# Shaping a nanobody against a bacterial HPt domain

A phenylalanine on one of the target's helices sits in the middle of this binding site, where side chains from two nanobody loops gather around its ring. The target is a bacterial HPt domain-containing protein, and the binder is a 126-residue nanobody. Every structure and outcome described here is computed, and none has been measured.

Target sequence: MTNGQSIKQIKQYLFEQFSLTEEQIETMLPGFISTLVSHMQNLENALVENNPTTMGRAAHTIKGAFLNLGLEECAQTASLIEEKGKAGDMTTDFQKLINDLRCCLDPVISPLQPE

Starting nanobody: QVQLQESGGGLVAAGGSLRLSCAASGNTLGNYVVGWYRQAPGKERELVASIFADKPLNYADSVKGRFTISRDNAKNTVYLAMASLKPEDTAVYYCAAIHLLGYDIERGDLGDADYWGQGTQVTVSS

Modelled complex:
């Protein structure tokens, strides 16, 4: 249910927001998911570098992608990472926030990123 | 690789109309947000209108009700229909494109767009 709802949310959002046909959505969706995976990897790489400014910029990028696909819950988590990263907040547990984000995103990307 | 080419600029009297075209080659604009920017002499470049697929996303307040952005997917071309033109619309108009997932929806602009055209001059005489 939850996994199907997340993919269904993307499809419904693209149909309603951009008037895309189901055929267009099915054609575009694999590329969108692949891009989300790439953005997630960039965010995780920023964590390894332990640079809050880079983390904030990477979070901004993936937040924008989530918003453009109608993934509001994932976008909220990314927004928090962005805010804390750009503020230079070294007390923030970025690993936990990134783990939360990955759990939020997993229902969308599981078919393309086997665990 | 996408190449963008603007056309349709020129000299027009105030109150007149023009239609700008942004033709893309090298790849389809299907996954791209396309925007028209303009830059008047001595001014910063500003977003005029943007579109994704067949859905307009934004218009600058100064052009609402006068300008219409549209798209012809078969021709891989985006248009800016400009009506009721004013001297303050005088500018170089640029077409720009950014992949949807790079589009900054919170700002409502294309930011550092992936592709830019060369620009077309629009001059509105009083």
């Amino acid at each position: 249910m939850t996994n199907g709802q997340s993919i269904k949310q993307i499809k419904q959002y693209l149909f309603e927001q951009f008037s895309l046909t189901e055929e267009q959505i099915e054609t575009m969706l694999p590329g969108f998911i692949s891009t989300l995976v790439s953005h997630m990897q960039n965010l995780e790489n920023a964590l390894v570098e332990n640079n809050p400014t880079t983390m904030g910029r990477a979070a901004h990028t993936i937040k924008g992608a989530f918003l453009n696909l109608g993934l509001e819950e994932c976008a909220q988590t990314a927004s928090l990472i962005e805010e804390k990263g750009k503020a230079g907040d070294m007390t923030t547990d970025f690993q936990k926030l990134i783990n939360d984000l990955r759990c939020c995103l997993d229902p969308v990307i599981s078919p393309l990123q086997p665990e | 690789q996408v190449q963008l080419q603007e056309s349709g600029g020129g000299l027009v009297a105030a109150g007149g109309s023009l239609r700008l075209s942004c033709a893309a080659s090298g790849n389809t604009l299907g996954n791209y947000v396309v925007g028209w920017y303009r830059q008047a002499p001595g001014k910063e470049r500003e977003l005029v209108a943007s579109i994704f697929a067949d859905k307009p996303l934004n218009y600058a307040d100064s052009v609402k009700g006068r300008f219409t952005i549209s798209r012809d997917n078969a021709k891989n071309t985006v248009y800016l229909a400009m009506a009721s033109l004013k001297p303050e619309d005088t500018a170089v108009y640029y077409c720009a494109a950014i992949h949807l997932l790079g589009y900054d929806i919170e700002r409502g602009d294309l930011g550092d767009a992936d592709y830019w055209g060369q620009g077309t001059q629009v001059t509105v005489s009083s």

Residues are numbered sequentially along each chain, with no antibody numbering scheme. The central ring is target Phe32, contacted by the binder's Asn31 in CDR1 and His99, Leu100 and Leu101 in CDR3. Nearby, the binder's CDR2 residues Phe52, Lys55 and Leu57 lie against target Phe18. Each design is made from the best design so far and compared with it, and every mutation is in the binder.

## CDR2 and target Phe18

The first design combines Phe52 to Asn in CDR2 with Gly102 to Asn in CDR3, and predicted affinity is lower. Phe52 originally rests on target Phe18 and Leu20, while Gly102 has no stable contact. The variant cannot be placed with confidence. Losing a hydrophobic ring may hurt, as may losing glycine's flexibility, but the two effects cannot be separated.

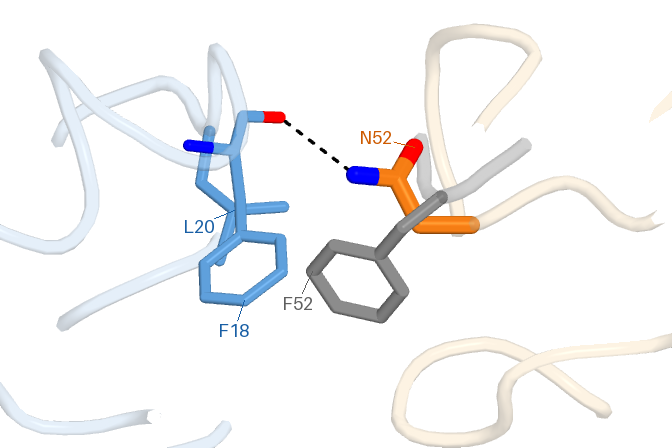
Phe52 to Asn near target Phe18 and Leu20, with the old side chain gray, the new one orange and target residues blue. Each close-up shows one of several predicted models, with close polar atoms joined by dashes; only those that persist from model to model count as bonds in the text.

Lys55 to Asn leaves predicted affinity about the same. Lysine lies against target Phe18, whereas the shorter asparagine only grazes Gln17, Phe18 and Ser19. The lysine's contact seems to contribute little, and the starting design stays.

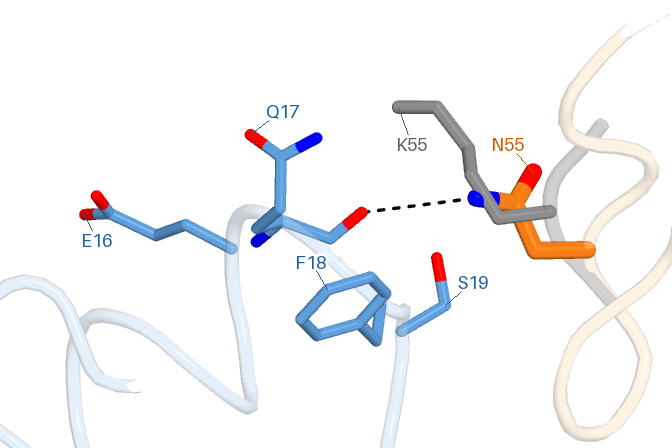
Lys55 to Asn beside target Glu16, Gln17, Phe18 and Ser19.

## CDR3 along the target's helices

With Asp104 to Leu, predicted affinity is lower. Both side chains only brush target His60, and binder Leu101 gains a contact with target Leu36. The contacts do not explain the drop, though a hydrophobic group with little to bury against may be a poor fit.

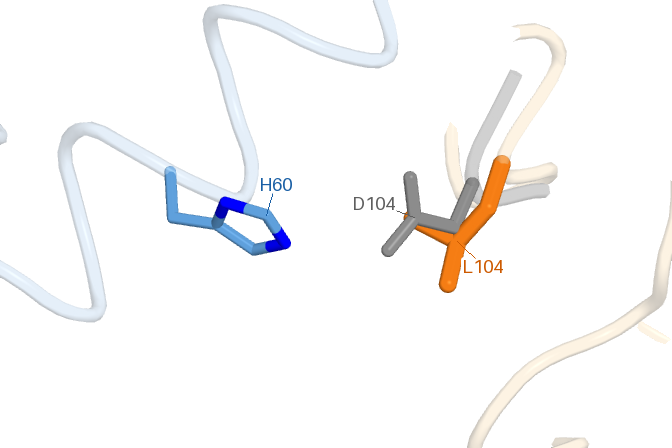
Asp104 to Leu near target His60.

Glu106 to Arg also lowers predicted affinity. Glutamate leans on target Leu67, but arginine finds no lasting partner. Either the lost contact or the reversed charge could be responsible.

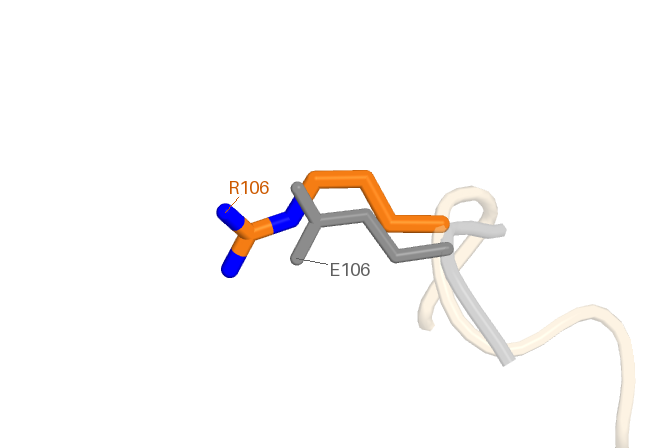
Glu106 to Arg, with the old binder laid onto the new pose and no target residue close enough to draw.

Pairing Leu100 to Thr with Ile105 to Tyr gives much lower predicted affinity. Leu100 normally touches target Phe18, Phe32 and Asn68, and its backbone hydrogen-bonds to Asn68. Ile105 only skims Tyr13, Leu67 and Asn68. No reliable pose emerges for the variant. Threonine may be too small and polar for the aromatic patch, although the bulky tyrosine could also be at fault.

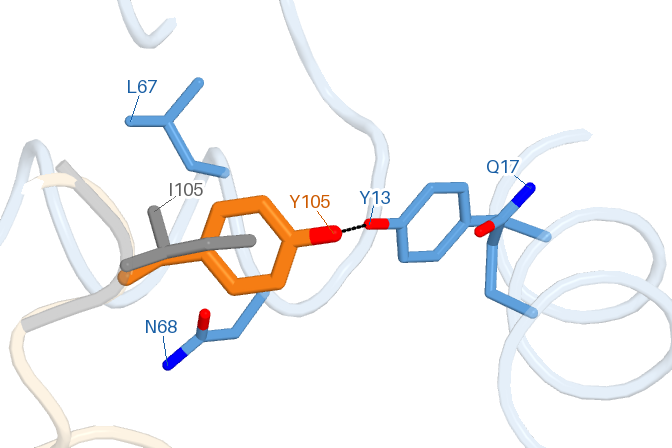
Ile105 to Tyr near target Tyr13, Gln17, Leu67 and Asn68.

For Phe52 to Ile together with Leu101 to Asn, predicted affinity is lower. Ile52 keeps target Phe18 but loses Leu20. Leu101 nestles among target Phe32, Thr35, Ala65 and Leu69, and asparagine gives up Leu69 while adding a hydrogen bond to Thr35. Binder Asn31 also picks up target Met28. The gains apparently fail to repay the lost hydrophobic contact, though neither mutation can be blamed alone.

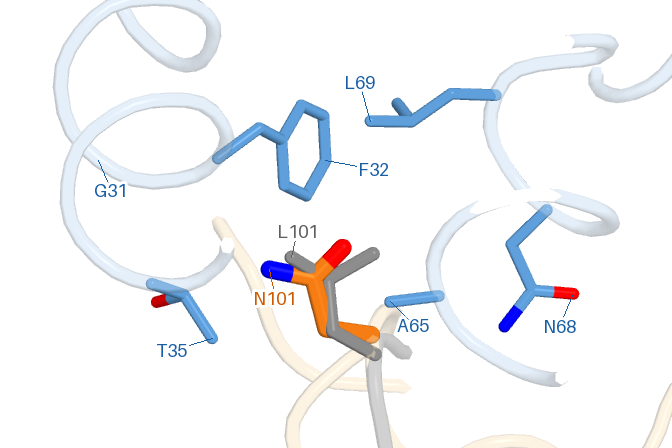
Leu101 to Asn among target Gly31, Phe32, Thr35, Ala65, Asn68 and Leu69.

Asp104 to Asn makes no appreciable difference to predicted affinity. The faint contact with target His60 disappears. Set beside the leucine result, this suggests that a small polar side chain suffices here in the starting design, even without a charge.

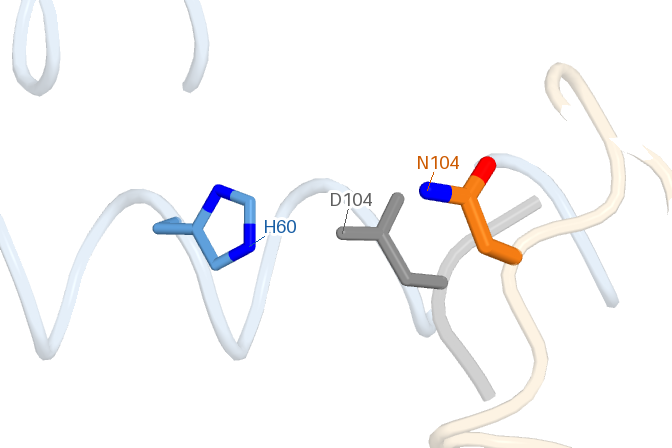
Asp104 to Asn near target His60.

## The pocket between target Phe32 and Ala65

Changing Leu101 to Tyr makes predicted affinity much lower. Leucine's contacts with target Phe32, Thr35, Ala65 and Leu69 give way to a complex too uncertain to interpret. A rigid ring tipped with a hydroxyl plausibly needs more room than this pocket offers.

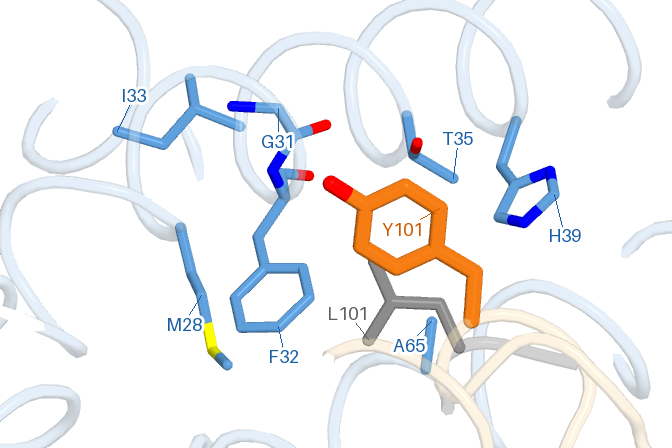
Leu101 to Tyr, laid onto the earlier design's pose, with target Met28, Gly31, Phe32, Ile33, Thr35, His39 and Ala65.

Predicted affinity is lower for Leu101 to Ile. Isoleucine reaches the same target residues, so the contacts alone give no explanation. It matches leucine in size and hydrophobicity but branches closer to the backbone, which hints that shape matters too.

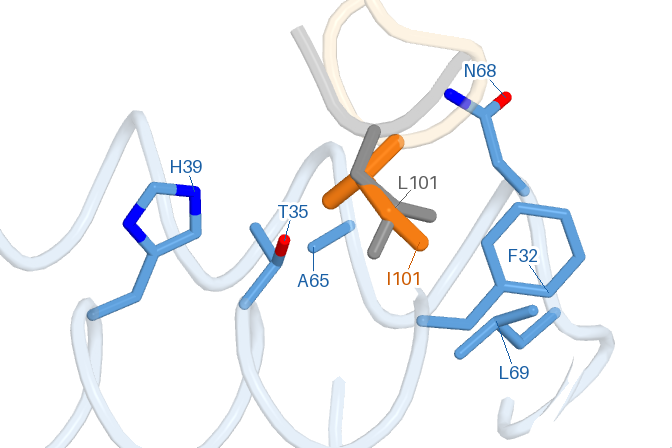
Leu101 to Ile among target Phe32, Thr35, His39, Ala65, Asn68 and Leu69.

Leu101 to Trp yields much lower predicted affinity. As with tyrosine, leucine's seat in the pocket is replaced by no trustworthy pose, consistent with limited space. The starting nanobody remains the best design so far.

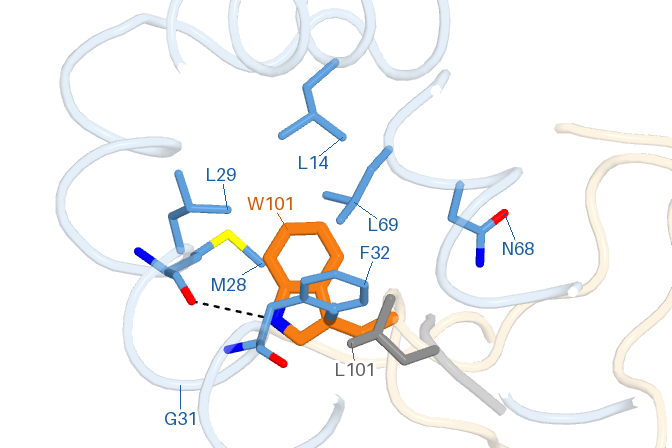
Leu101 to Trp with target Leu14, Met28, Leu29, Gly31, Phe32, Asn68 and Leu69.

## CDR3 from target His39 to Asn68

With Gly102 to Asp and Ile105 to Arg together, predicted affinity is higher. Where glycine had no steady partner, Asp102 hydrogen-bonds to target His39. Where isoleucine made only glancing contact, Arg105 lies along target Leu67 and hydrogen-bonds to its backbone and to Tyr13. Carboxylates are good acceptors, and arginine carries its donors on a long arm, so both suit these polar partners.

Elsewhere, binder Asn31 gains contact with target Met28 and a hydrogen bond to its backbone, and Leu101 reaches target Leu36. Binder Leu57 and Leu100 lose touch with target Phe18. The credit belongs to the pair, and both mutations are carried forward in the new best design so far.

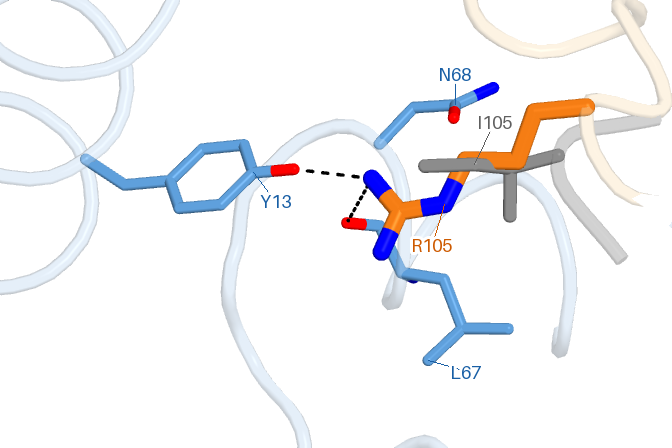
Ile105 to Arg beside target Tyr13, Leu67 and Asn68.

On this background, Leu100 to Thr plus Leu101 to Phe gives much lower predicted affinity. Beforehand, Leu100 contacts target Phe32 and Asn68, while Leu101 fills its pocket and hydrogen-bonds to target His39 through its backbone. Afterwards the pose is unresolved. The result fits the earlier trouble with rings at 101, but the threonine may contribute as well.

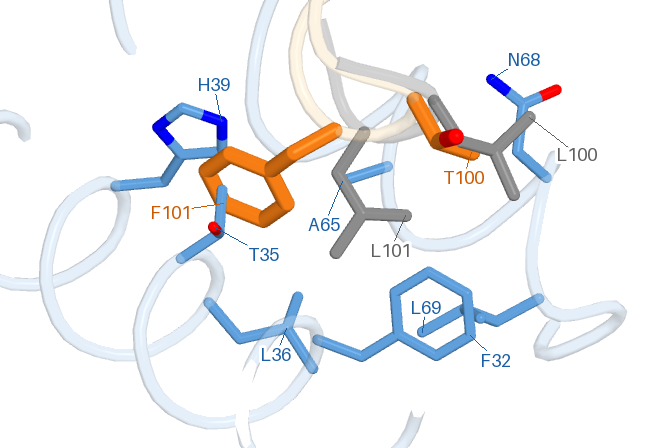
Leu101 to Phe and Leu100 to Thr, laid onto the earlier design's pose, with target Phe32, Thr35, Leu36, His39, Ala65, Asn68 and Leu69.

Asp104 to Thr results in lower predicted affinity. In the best design so far, Asp104 now hydrogen-bonds to target His60, which threonine scarcely reaches. Binder Leu100 regains target Phe18, but that seems not to offset the lost bond. A position's role can shift when its neighbors change.

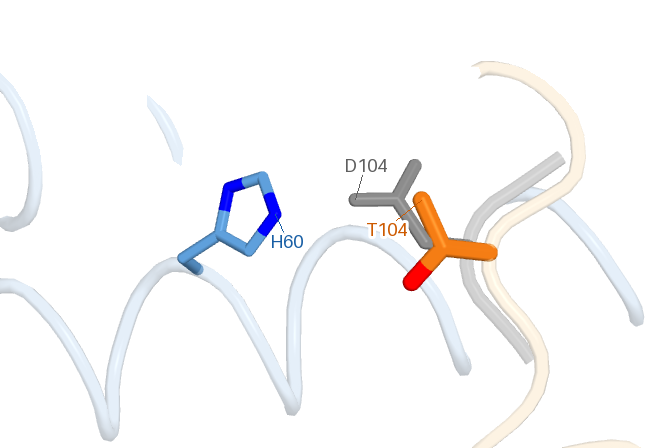
Asp104 to Thr near target His60.

Predicted affinity is higher with Leu100 to Phe. The ring keeps leucine's contacts with target Phe32 and Asn68, preserves the backbone hydrogen bond to Asn68, and extends to Leu14 and Phe18. Binder Arg105 also settles against target Asn68. A broad aromatic face probably covers this hydrophobic patch more fully. Phe100 joins Asp102 and Arg105 in the best design so far.

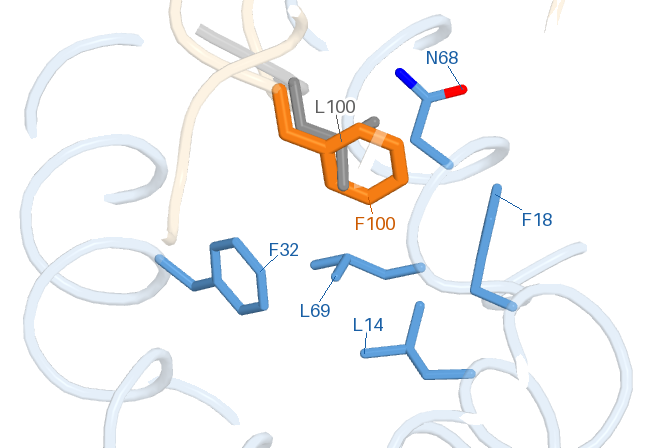
Leu100 to Phe among target Leu14, Phe18, Phe32, Asn68 and Leu69.

Tyr103 to Glu takes predicted affinity lower. Both residues hydrogen-bond to target Asn68 through their backbone, and binder Arg105 even adds a bond to it. The contacts leave the loss unexplained. Perhaps tyrosine supports the loop, or another negative charge between Asp102 and Asp104 is unfavorable.

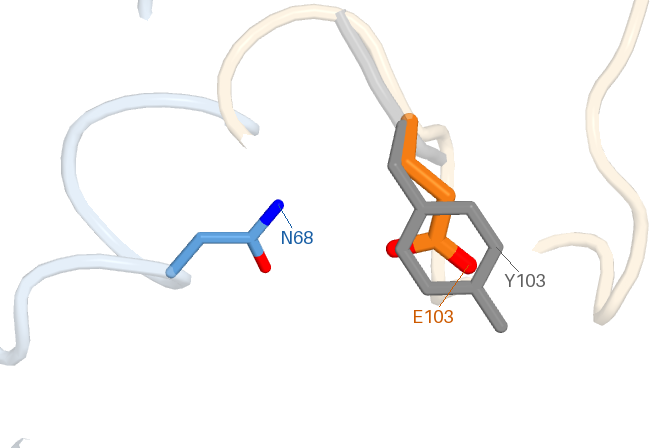
Tyr103 to Glu beside target Asn68.

## CDR2 and the edge of the site

Predicted affinity is essentially unchanged by Phe52 to Leu. Phenylalanine now touches target Phe18 and Met28, and leucine keeps both and adds Leu20. Binder Asp54 and Arg105 gain hydrogen bonds to target Gln24 and Gln17, respectively, and Lys55 shifts from target Phe18 to Ser19. Binder Ala53 loses target Leu20, and Leu101 loses its backbone bond to His39. These exchanges appear to balance, and Phe52 stays.

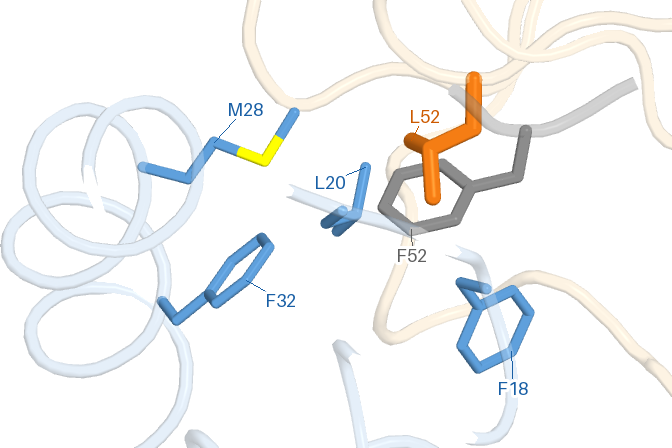
Phe52 to Leu among target Phe18, Leu20, Met28 and Phe32.

Asp54 to Asn in CDR2, combined with Arg107 to Lys in CDR3, leaves predicted affinity level. Neither position holds a steady contact before or after, which fits the lack of effect. Neither mutation is kept.

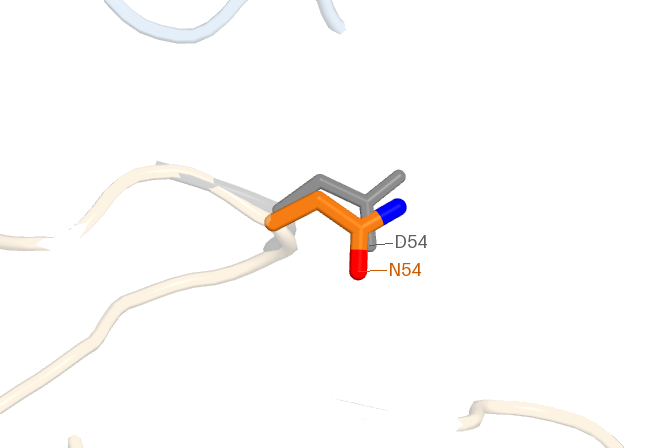
Asp54 to Asn, with no target residue close enough to draw.

## What this target wants from a binder

The best design overall carries Leu100 to Phe, Gly102 to Asp and Ile105 to Arg. Its predicted affinity is much higher than that of the starting nanobody, and its interface is modelled with confidence.

Final nanobody: QVQLQESGGGLVAAGGSLRLSCAASGNTLGNYVVGWYRQAPGKERELVASIFADKPLNYADSVKGRFTISRDNAKNTVYLAMASLKPEDTAVYYCAAIHFLDYDRERGDLGDADYWGQGTQVTVSS

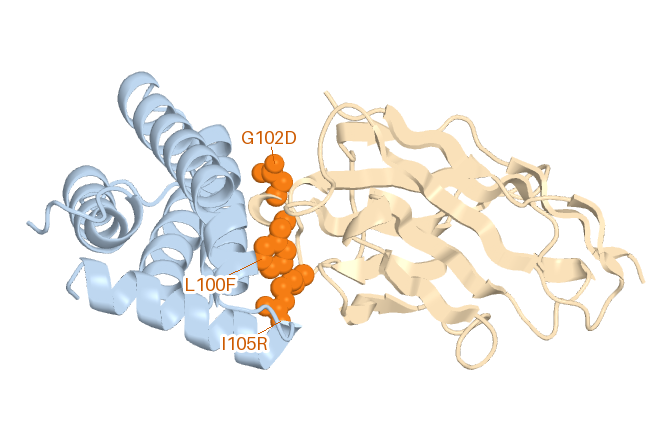
The whole final complex, with the target pale blue, the binder pale orange and the side chains that differ from the start as orange spheres.

The predictions favor a hydrophobic center made of two differently shaped binder side chains. Position 100 does best with phenylalanine, spanning target Leu14, Phe18 and Phe32. Position 101 prefers leucine, enclosed by target Phe32, Thr35, Leu36, Ala65 and Leu69. Binder Asn31 and His99, never varied, also flank target Phe32.

Around this center, the models favor polar groups that reach a partner: binder Asp102 at target His39 together with Arg105 at target Tyr13, and Asp104 at target His60. The backbones of binder residues 100 and 103 hold target Asn68. In CDR2, phenylalanine or leucine at 52 serves against target Phe18, while 54 and 55, like 107 in CDR3, tolerate the mutations tried.

The predictions argue against isoleucine and especially large rings at 101, glutamate at 103, leucine or threonine at 104, and arginine at 106. Threonine at 100, asparagine at 101 or 102, asparagine or isoleucine at 52, and tyrosine at 105 are also suspect, though each was tried only alongside another mutation.